User: How can a binder suit a site that mixes exposed hydrophobic side chains with histidines, arginines and loop backbone needing polar partners? My target is the bacillithiol system redox-active protein YtxJ from Bacilli.

Target: MIEVSTENEWQEQVSHVMTPYLLFKHSTTCPISAGAYREVVRFDQRGELPIYLVKVIESRPLSLQLADVFHVPHASPQVILMNKGNPVWNTSHGRITEKNLLAAVSSVSNL

Starting 68-residue minibinder: STEALRREIRRIAREQTDPFDRQELLSSIEAVEELLESGAYSPAEKERLIRLMLEYARGIRAAARARQ

Folding the sequences together gives this model.
């Protein structure tokens, strides 16, 4: 996973990416988010596509910007699948599983 | 009881005037509700995790107060 912390880092490193990627919004201090974190880490080890991590508490301005720009209500943990610069799928909390991530990513790779 | 703990987390969420803090706490409430429906944890484990979620919610509130 690649951490993105600031609006400038987002603009420079991610905003131009038109190929599929996952955006993972995570609270490292939330005691029941560890399961989702482990699922995303396992999925990342498959090497299917880039995963960008946003730590929602530490990177509050970026977290606000992303929810506003994409019109995806904020949640944490939350995974957003991006394609052609647009959010095309999202899930949160206990629904963040390696199985669900693979299914969503596989559906986009056929487009 | 977990019911009282859930009510307190919701109360903290309603107190927040900042939309991000409110939405993060609402997200935490969804996570608690999923935990309660899970078959993966004992009742004691569920209560312990929900108490930790209340501490998390209080931390969000404390940080918000420090920003005002």
């Amino acid at each position: 996973m690649i951490e993105v912390s600031t609006e400038n880092e987002w603009q420079e490193q991610v905003s131009h990416v038109m190929t599929p990627y996952l955006l993972f919004k995570h609270s490292t201090t939330c005691p029941i988010s560890a399961g989702a974190y482990r699922e995303v880490v396992r999925f990342d080890q498959r090497g299917e596509l880039p995963i960008y991590l946003v730590k929602v508490i530490e990177s509050r301005p970026l977290s606000l910007q992303l929810a506003d720009v994409f019109h995806v209500p904020h949640a944490s943990p939350q995974v957003i699948l991006m394609n052609k610069g647009n959010p095309v799928w999202n899930t949160s909390h206990g629904r963040i599983t390696e199985k669900n991530l693979l299914a969503a990513v596989s559906s986009v790779s056929n487009l | 009881s977990t019911e009282a703990l859930r009510r307190e987390i919701r109360r903290i969420a309603r107190e927040q005037t900042d939309p991000f803090d409110r939405q993060e706490l609402l997200s935490s409430i969804e996570a608690v509700e999923e935990l309660l429906e899970s078959g993966a944890y004992s009742p004691a484990e569920k209560e312990r995790l929900i108490r930790l979620m209340l501490e998390y919610a209080r931390g969000i509130r404390a940080a918000a107060r420090a920003r005002q």

Expert: The model lays binder helices 2 and 3 across the site, offering both nonpolar and acidic side chains. All structures and outcomes here are computed, not measured. Each candidate makes substitutions in the template, the best binder so far.

User: Binder Phe20 lies against target Val56, Arg60, Ser63, Leu64 and His74, and binder Glu30 against target His93. Does Phe20Trp/Glu30Ala push affinity up or down?

Expert: Down, by prediction. The tryptophan hydrogen-bonds to target His74, but the alanine loses contact and binder Ser27 loses two hydrogen bonds. Either substitution could be responsible.

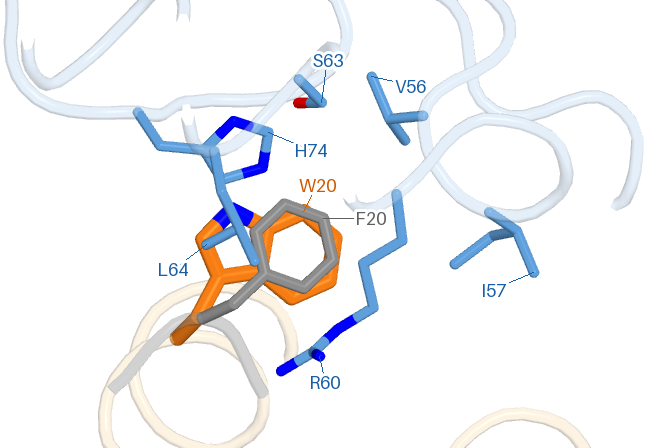
Phe20Trp amid target Val56, Arg60, Leu64 and His74, with the old side chain gray, the new orange and target residues blue. Here and below, any dashes link polar atoms that lie close in one sampled model; the description keeps to bonds found in a majority of the models.

User: Binder Gly39 and Arg48 have no stable target contacts. Should I worry that Gly39Glu/Arg48Glu might wreck binding?

Expert: No, predicted binding improves, and this becomes the template. Neither glutamate engages the target, so contacts don't explain the gain.

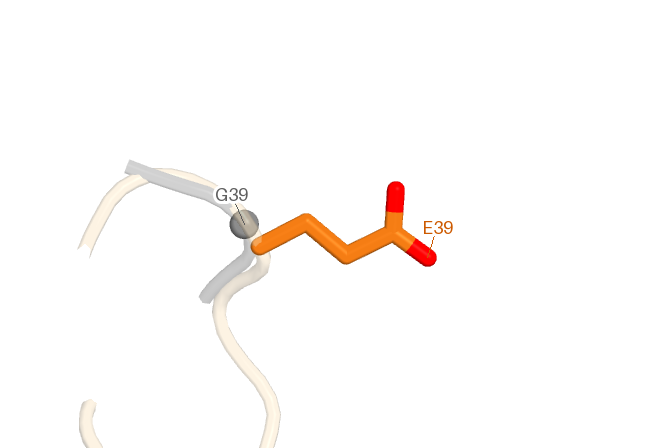
Gly39Glu, with no target residue close enough to draw.

User: Binder Glu30 meets target His93 and Arg95, while binder Leu49 and Arg67 meet target Ile32 and Arg60, respectively. Does Glu30Gln/Leu49Lys/Arg67Thr weaken the interaction?

Expert: Yes, the modelled interaction weakens. Glutamine gives up a salt bridge to target Arg95, lysine puts charge against hydrophobic Ile32, and threonine loses contact. Any of these may contribute.

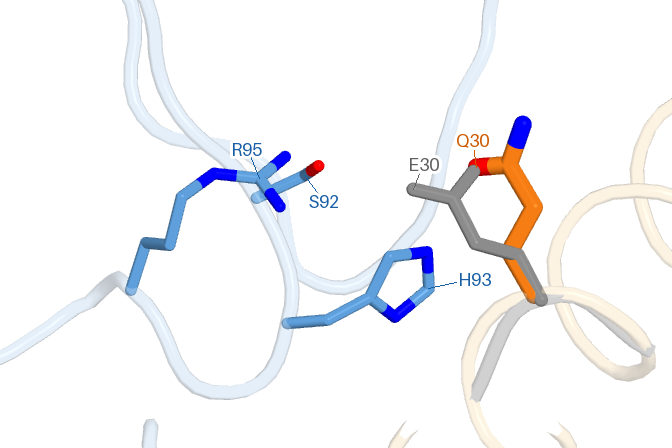
Glu30Gln beside target Ser92, His93 and Arg95.

User: Binder Glu34 touches target His93, hydrogen-bonds to Gly94's backbone and pairs with Arg95. Changing it along with two packing residues, does Phe20Tyr/Glu34Gln/Leu49Phe raise or lower affinity?

Expert: Predicted affinity falls sharply. No reliable binding arrangement emerges, so there are no new contacts to interpret.

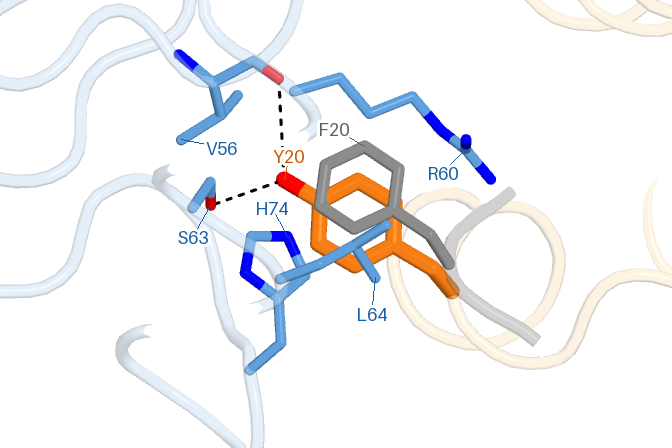
Phe20Tyr with target Val56, Arg60, Leu64 and His74.

User: Binder Phe20 fills the patch around target Leu64, and binder Leu52 rests on target Pro31. Could Phe20Arg/Leu52Lys spoil binding?

Expert: Yes, binding is predicted to worsen greatly. The arginine pairs with target Asp68 but keeps only Leu64 from the patch, the lysine still meets Pro31, and the binder shifts. A salt bridge seems a poor replacement for nonpolar packing.

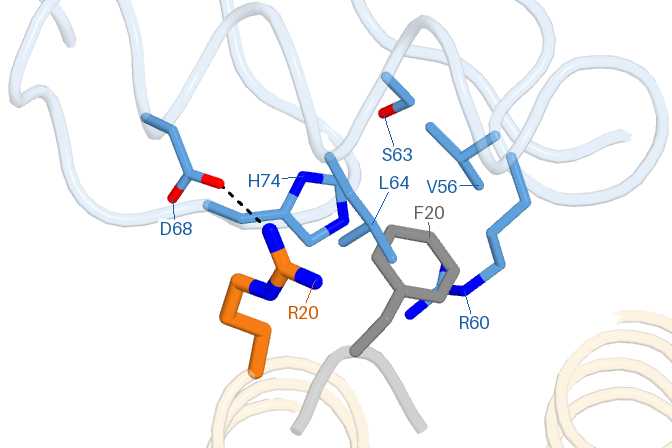
Phe20Arg near target Leu64 and Asp68.

User: Binder Asp18 and Arg67 adjoin target Arg60, and binder Glu24 hydrogen-bonds to target His74 and Ser76. Does Asp18Glu/Glu24Gln/Arg67Gln loosen the interaction?

Expert: Yes, severely, in the model. Binder Gln24 keeps both hydrogen bonds, but the other new residues only graze target Arg60. Losing the salt bridges from binder Asp18 and Glu30 may matter.

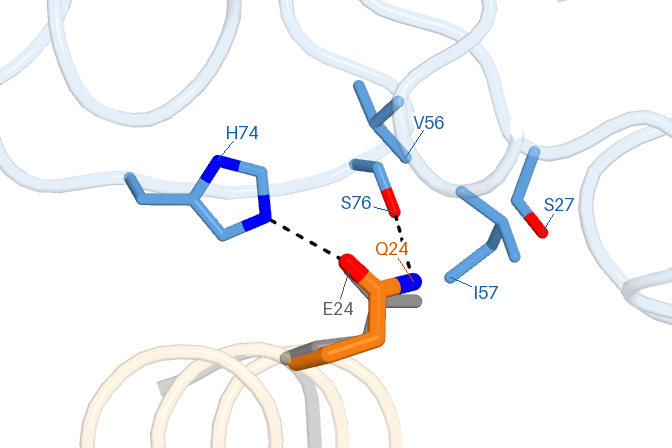
Glu24Gln beside target Ile57, His74 and Ser76.

User: Returning to the binder residues on the target's Leu64 patch and Pro31, which way does Phe20Tyr/Leu52Ala move affinity?

Expert: Neither way, by prediction, so the template stays. Tyrosine keeps most packing and hydrogen-bonds to target Ser63 and Val56's backbone, while alanine still reaches Pro31. This suggests the earlier tyrosine candidate suffered from Glu34Gln or Leu49Phe.

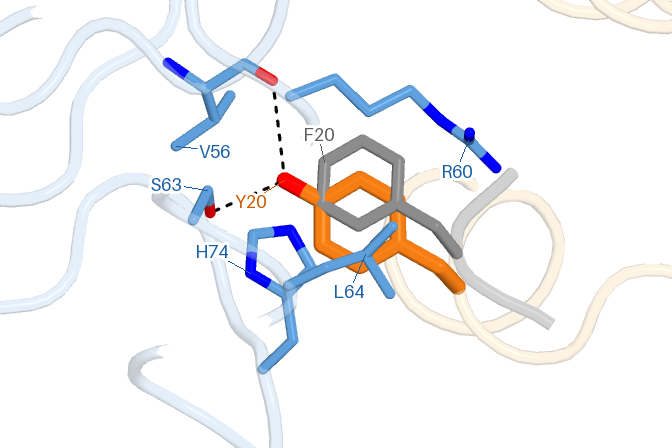
Phe20Tyr near target Val56, Ser63 and Leu64.

User: Binder Asp18 pairs with target Arg60, and binder Glu24 bonds to target His74 and Ser76. Is Asp18Gln/Glu24Asn cause for worry?

Expert: Yes, predicted binding is far worse, with no dependable placement. Both charges disappear, and asparagine may be too short to reach the glutamate's partners.

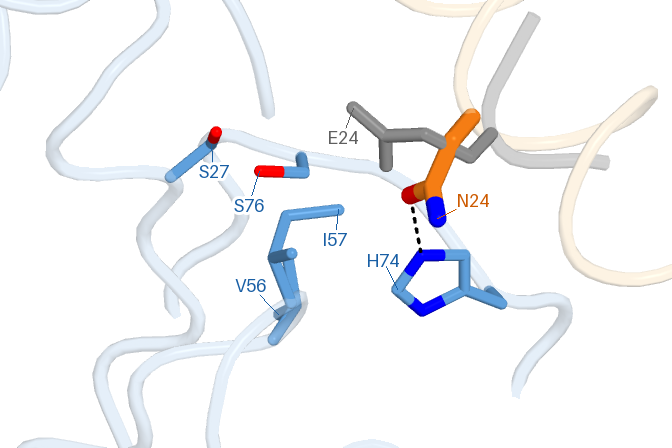
Glu24Asn with target His74 and Ser76.

User: Binder Asp21 also forms a salt bridge with target Arg60, and binder Gln23 leans on target His74. Does Asp21Ser/Gln23Glu weaken the interaction?

Expert: No, the modelled interaction tightens, making this the template. Serine only brushes target Arg60, glutamate stays on His74, and binder Phe20 trades target His74 for Ile57. That salt bridge appears dispensable, though the gain has no clear explanation.

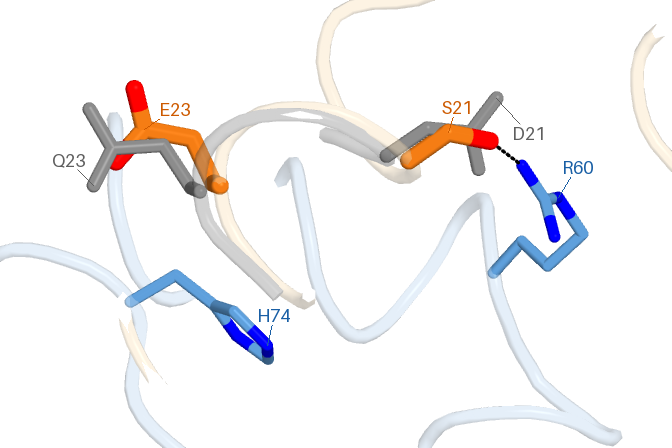
Asp21Ser/Gln23Glu beside target Arg60 and His74.

User: Binder Ser21 skims target Arg60, which binder Arg67 lies against despite their like charges. Does Ser21Gly/Arg67Gln send affinity up or down?

Expert: Far down, by prediction. Glycine makes no steady contact, glutamine hardly any, and binder Ala31 and Leu49 leave target Ile32. Glycine may destabilize helix 2, or the arginine's packing may be useful.

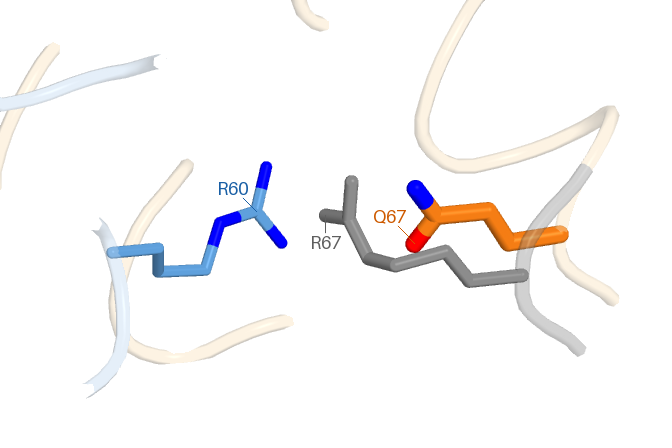
Arg67Gln beside target Arg60.

User: Binder Glu23 touches target His74, binder Leu26 has no steady partner, and binder Glu30 meets target His93 and Arg95. Might Glu23Gln/Leu26Lys/Glu30Asp ruin binding?

Expert: No, it is expected to enhance binding and becomes the template. Glutamine keeps target His74, lysine has no partner, and aspartate only grazes His93. Binder Ser27 and Glu34 gain hydrogen bonds to target His93 and Arg95's backbone, respectively, perhaps outweighing the salt bridges lost at binder positions 18 and 30.

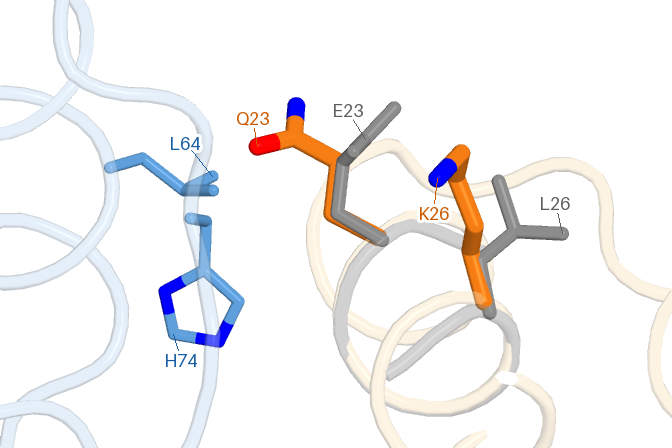
Glu23Gln/Leu26Lys near target Leu64 and His74.

User: Binder Pro19 brushes target Leu64, and binder Phe20 now covers target Val56, Ile57, Arg60 and Leu64. Does Pro19Val/Phe20Leu weaken the interaction?

Expert: Yes, greatly, in the model. Valine makes only glancing contacts, leucine misses target Val56, and binder Glu34 loses its bonds to the target backbone. Leucine may underfill the patch, although replacing proline could also matter.

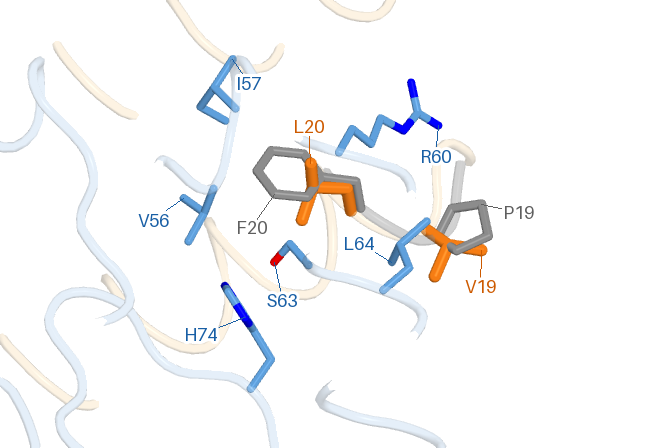
Pro19Val/Phe20Leu with target Val56, Ile57, Arg60 and Leu64.

User: Binder Glu34 holds target Gly94 and Arg95, and binder Leu52 meets target Pro31. Where does Glu34Asn/Leu52Ile take affinity?

Expert: Steeply down, by prediction, leaving no trustworthy complex. Short, neutral asparagine probably cannot reproduce the glutamate's bonds, but isoleucine's effect isn't separable.

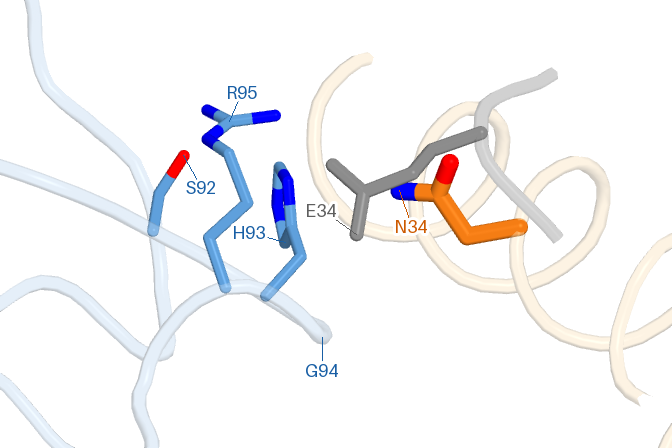
Glu34Asn beside target His93, Gly94 and Arg95.

User: Binder Gln23 rests on target His74, and binder Ala63 just reaches target Arg60. Should Gln23Arg/Ala63Arg worry me?

Expert: No, predicted binding seems unchanged, and the template stays. Binder Arg23 adds target Leu64 and a salt bridge to Asp68. Binder Arg63 meets target Ile57 but nears positive Arg60, so gains and repulsion may cancel.

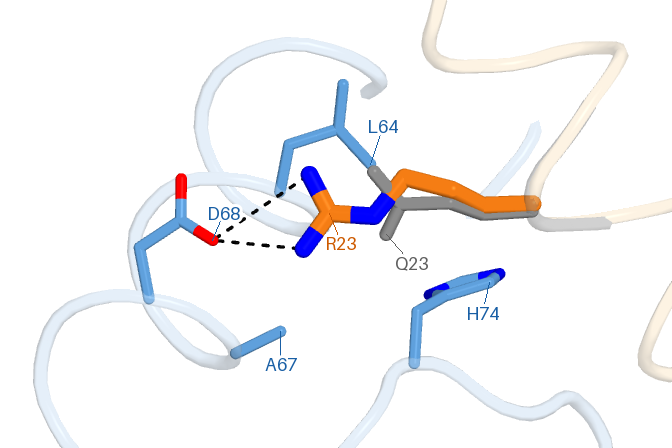
Gln23Arg near target Leu64, Asp68 and His74.

User: Binder Glu24 bonds to target His74 and Ser76, and binder Ala31 nestles against target Ile32 and His93. Does Glu24Gln/Ala31Lys weaken binding?

Expert: Yes, predicted binding drops drastically, without a credible arrangement. Lysine may not fit alanine's space, and every candidate neutralizing binder Glu24 has fared badly, though always alongside other substitutions.

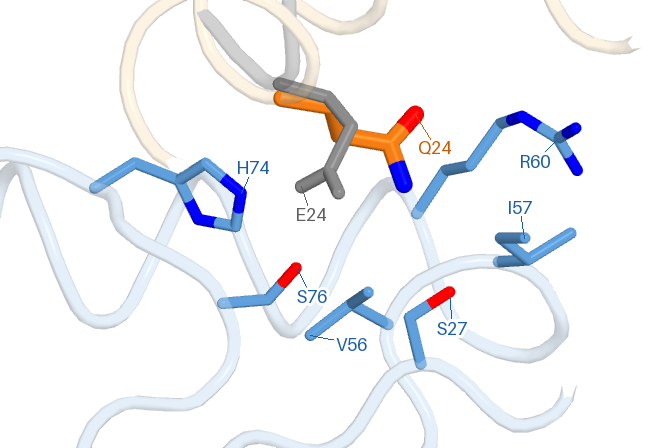
Glu24Gln overlaid on the template's pose, near target His74 and Ser76.

User: Binder Pro19 and Ala63 lightly touch target Leu64 and Arg60, respectively. Does Pro19Ile/Ala63Val raise or lower affinity?

Expert: It lowers predicted affinity. Both contacts stay marginal, while binder Glu34 exchanges its backbone partners for target His93. Why that distant change occurs is unclear.

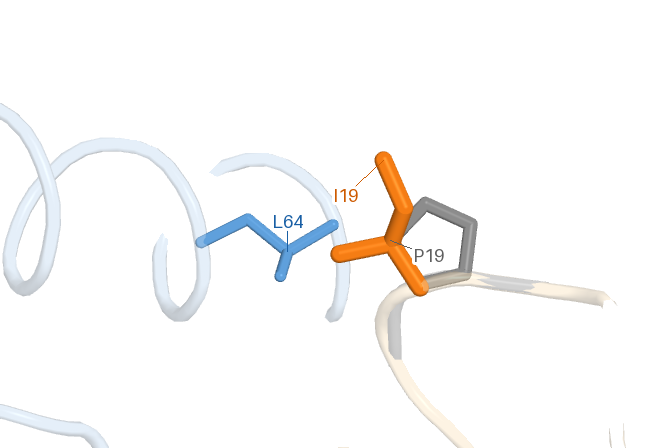
Pro19Ile beside target Leu64.

User: Binder Gln23 meets target His74, and binder Met53 covers target Cys30, Pro31 and Ile32. Binder Tyr56 touches target Thr29 and Cys30 and hydrogen-bonds to target Ser27. Could Gln23Asn/Met53Lys/Tyr56Gln wreck binding?

Expert: Yes, binding is predicted to be much worse, and the binder's placement becomes uncertain. Polar replacements probably strip helix 3 of its hydrophobic footing.

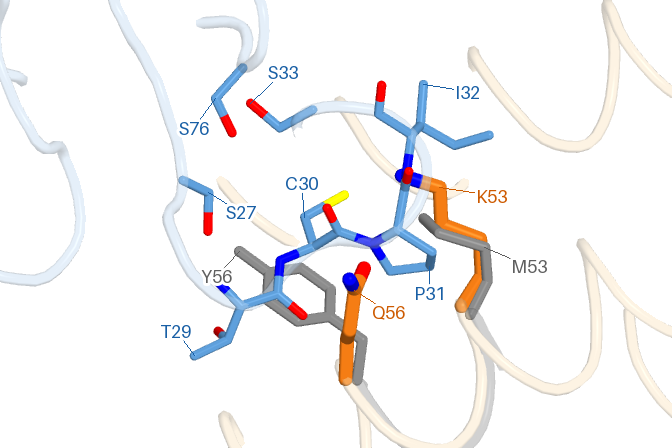
Met53Lys/Tyr56Gln overlaid on the template's pose, near target Ser27, Thr29, Cys30, Pro31 and Ile32.

User: Which design is best overall, and what does this target want?

Expert: The best carries Asp21Ser/Leu26Lys/Glu30Asp/Gly39Glu/Arg48Glu, with a confidently modelled interface and far better predicted binding than the start.

Its sequence: STEALRREIRRIAREQTDPFSRQELKSSIDAVEELLESEAYSPAEKEELIRLMLEYARGIRAAARARQ

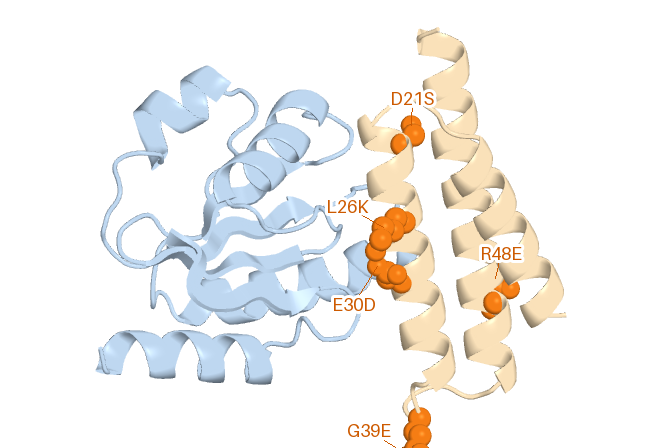
The final complex, with the target pale blue, the binder pale orange and side chains differing from the start as orange spheres.

On binder helix 2, the predictions favor phenylalanine, or perhaps tyrosine, at 20 for the target's Val56, Ile57 and Leu64 patch. They favor glutamate at 24 for target His74 and Ser76, and at 34 for target Gly94 and Arg95. Between these sit two small binder residues: Ser27 hydrogen-bonds to target Ser76 and His93, and Ala31 fits against target Ile32.

On helix 3, they favor hydrophobic Met53 and aromatic Tyr56 over the target's Thr29 to Ile32 stretch, and keeping Arg67 beside target Arg60. Binder position 23 appears tolerant, and 52 can apparently shrink to alanine.

They disfavor neutralizing or shortening the two key glutamates, putting positive charge at binder positions 20, 31 or 53, replacing Pro19, and placing glycine at 21. Because the substitutions come in groups, each single-position preference remains an inference.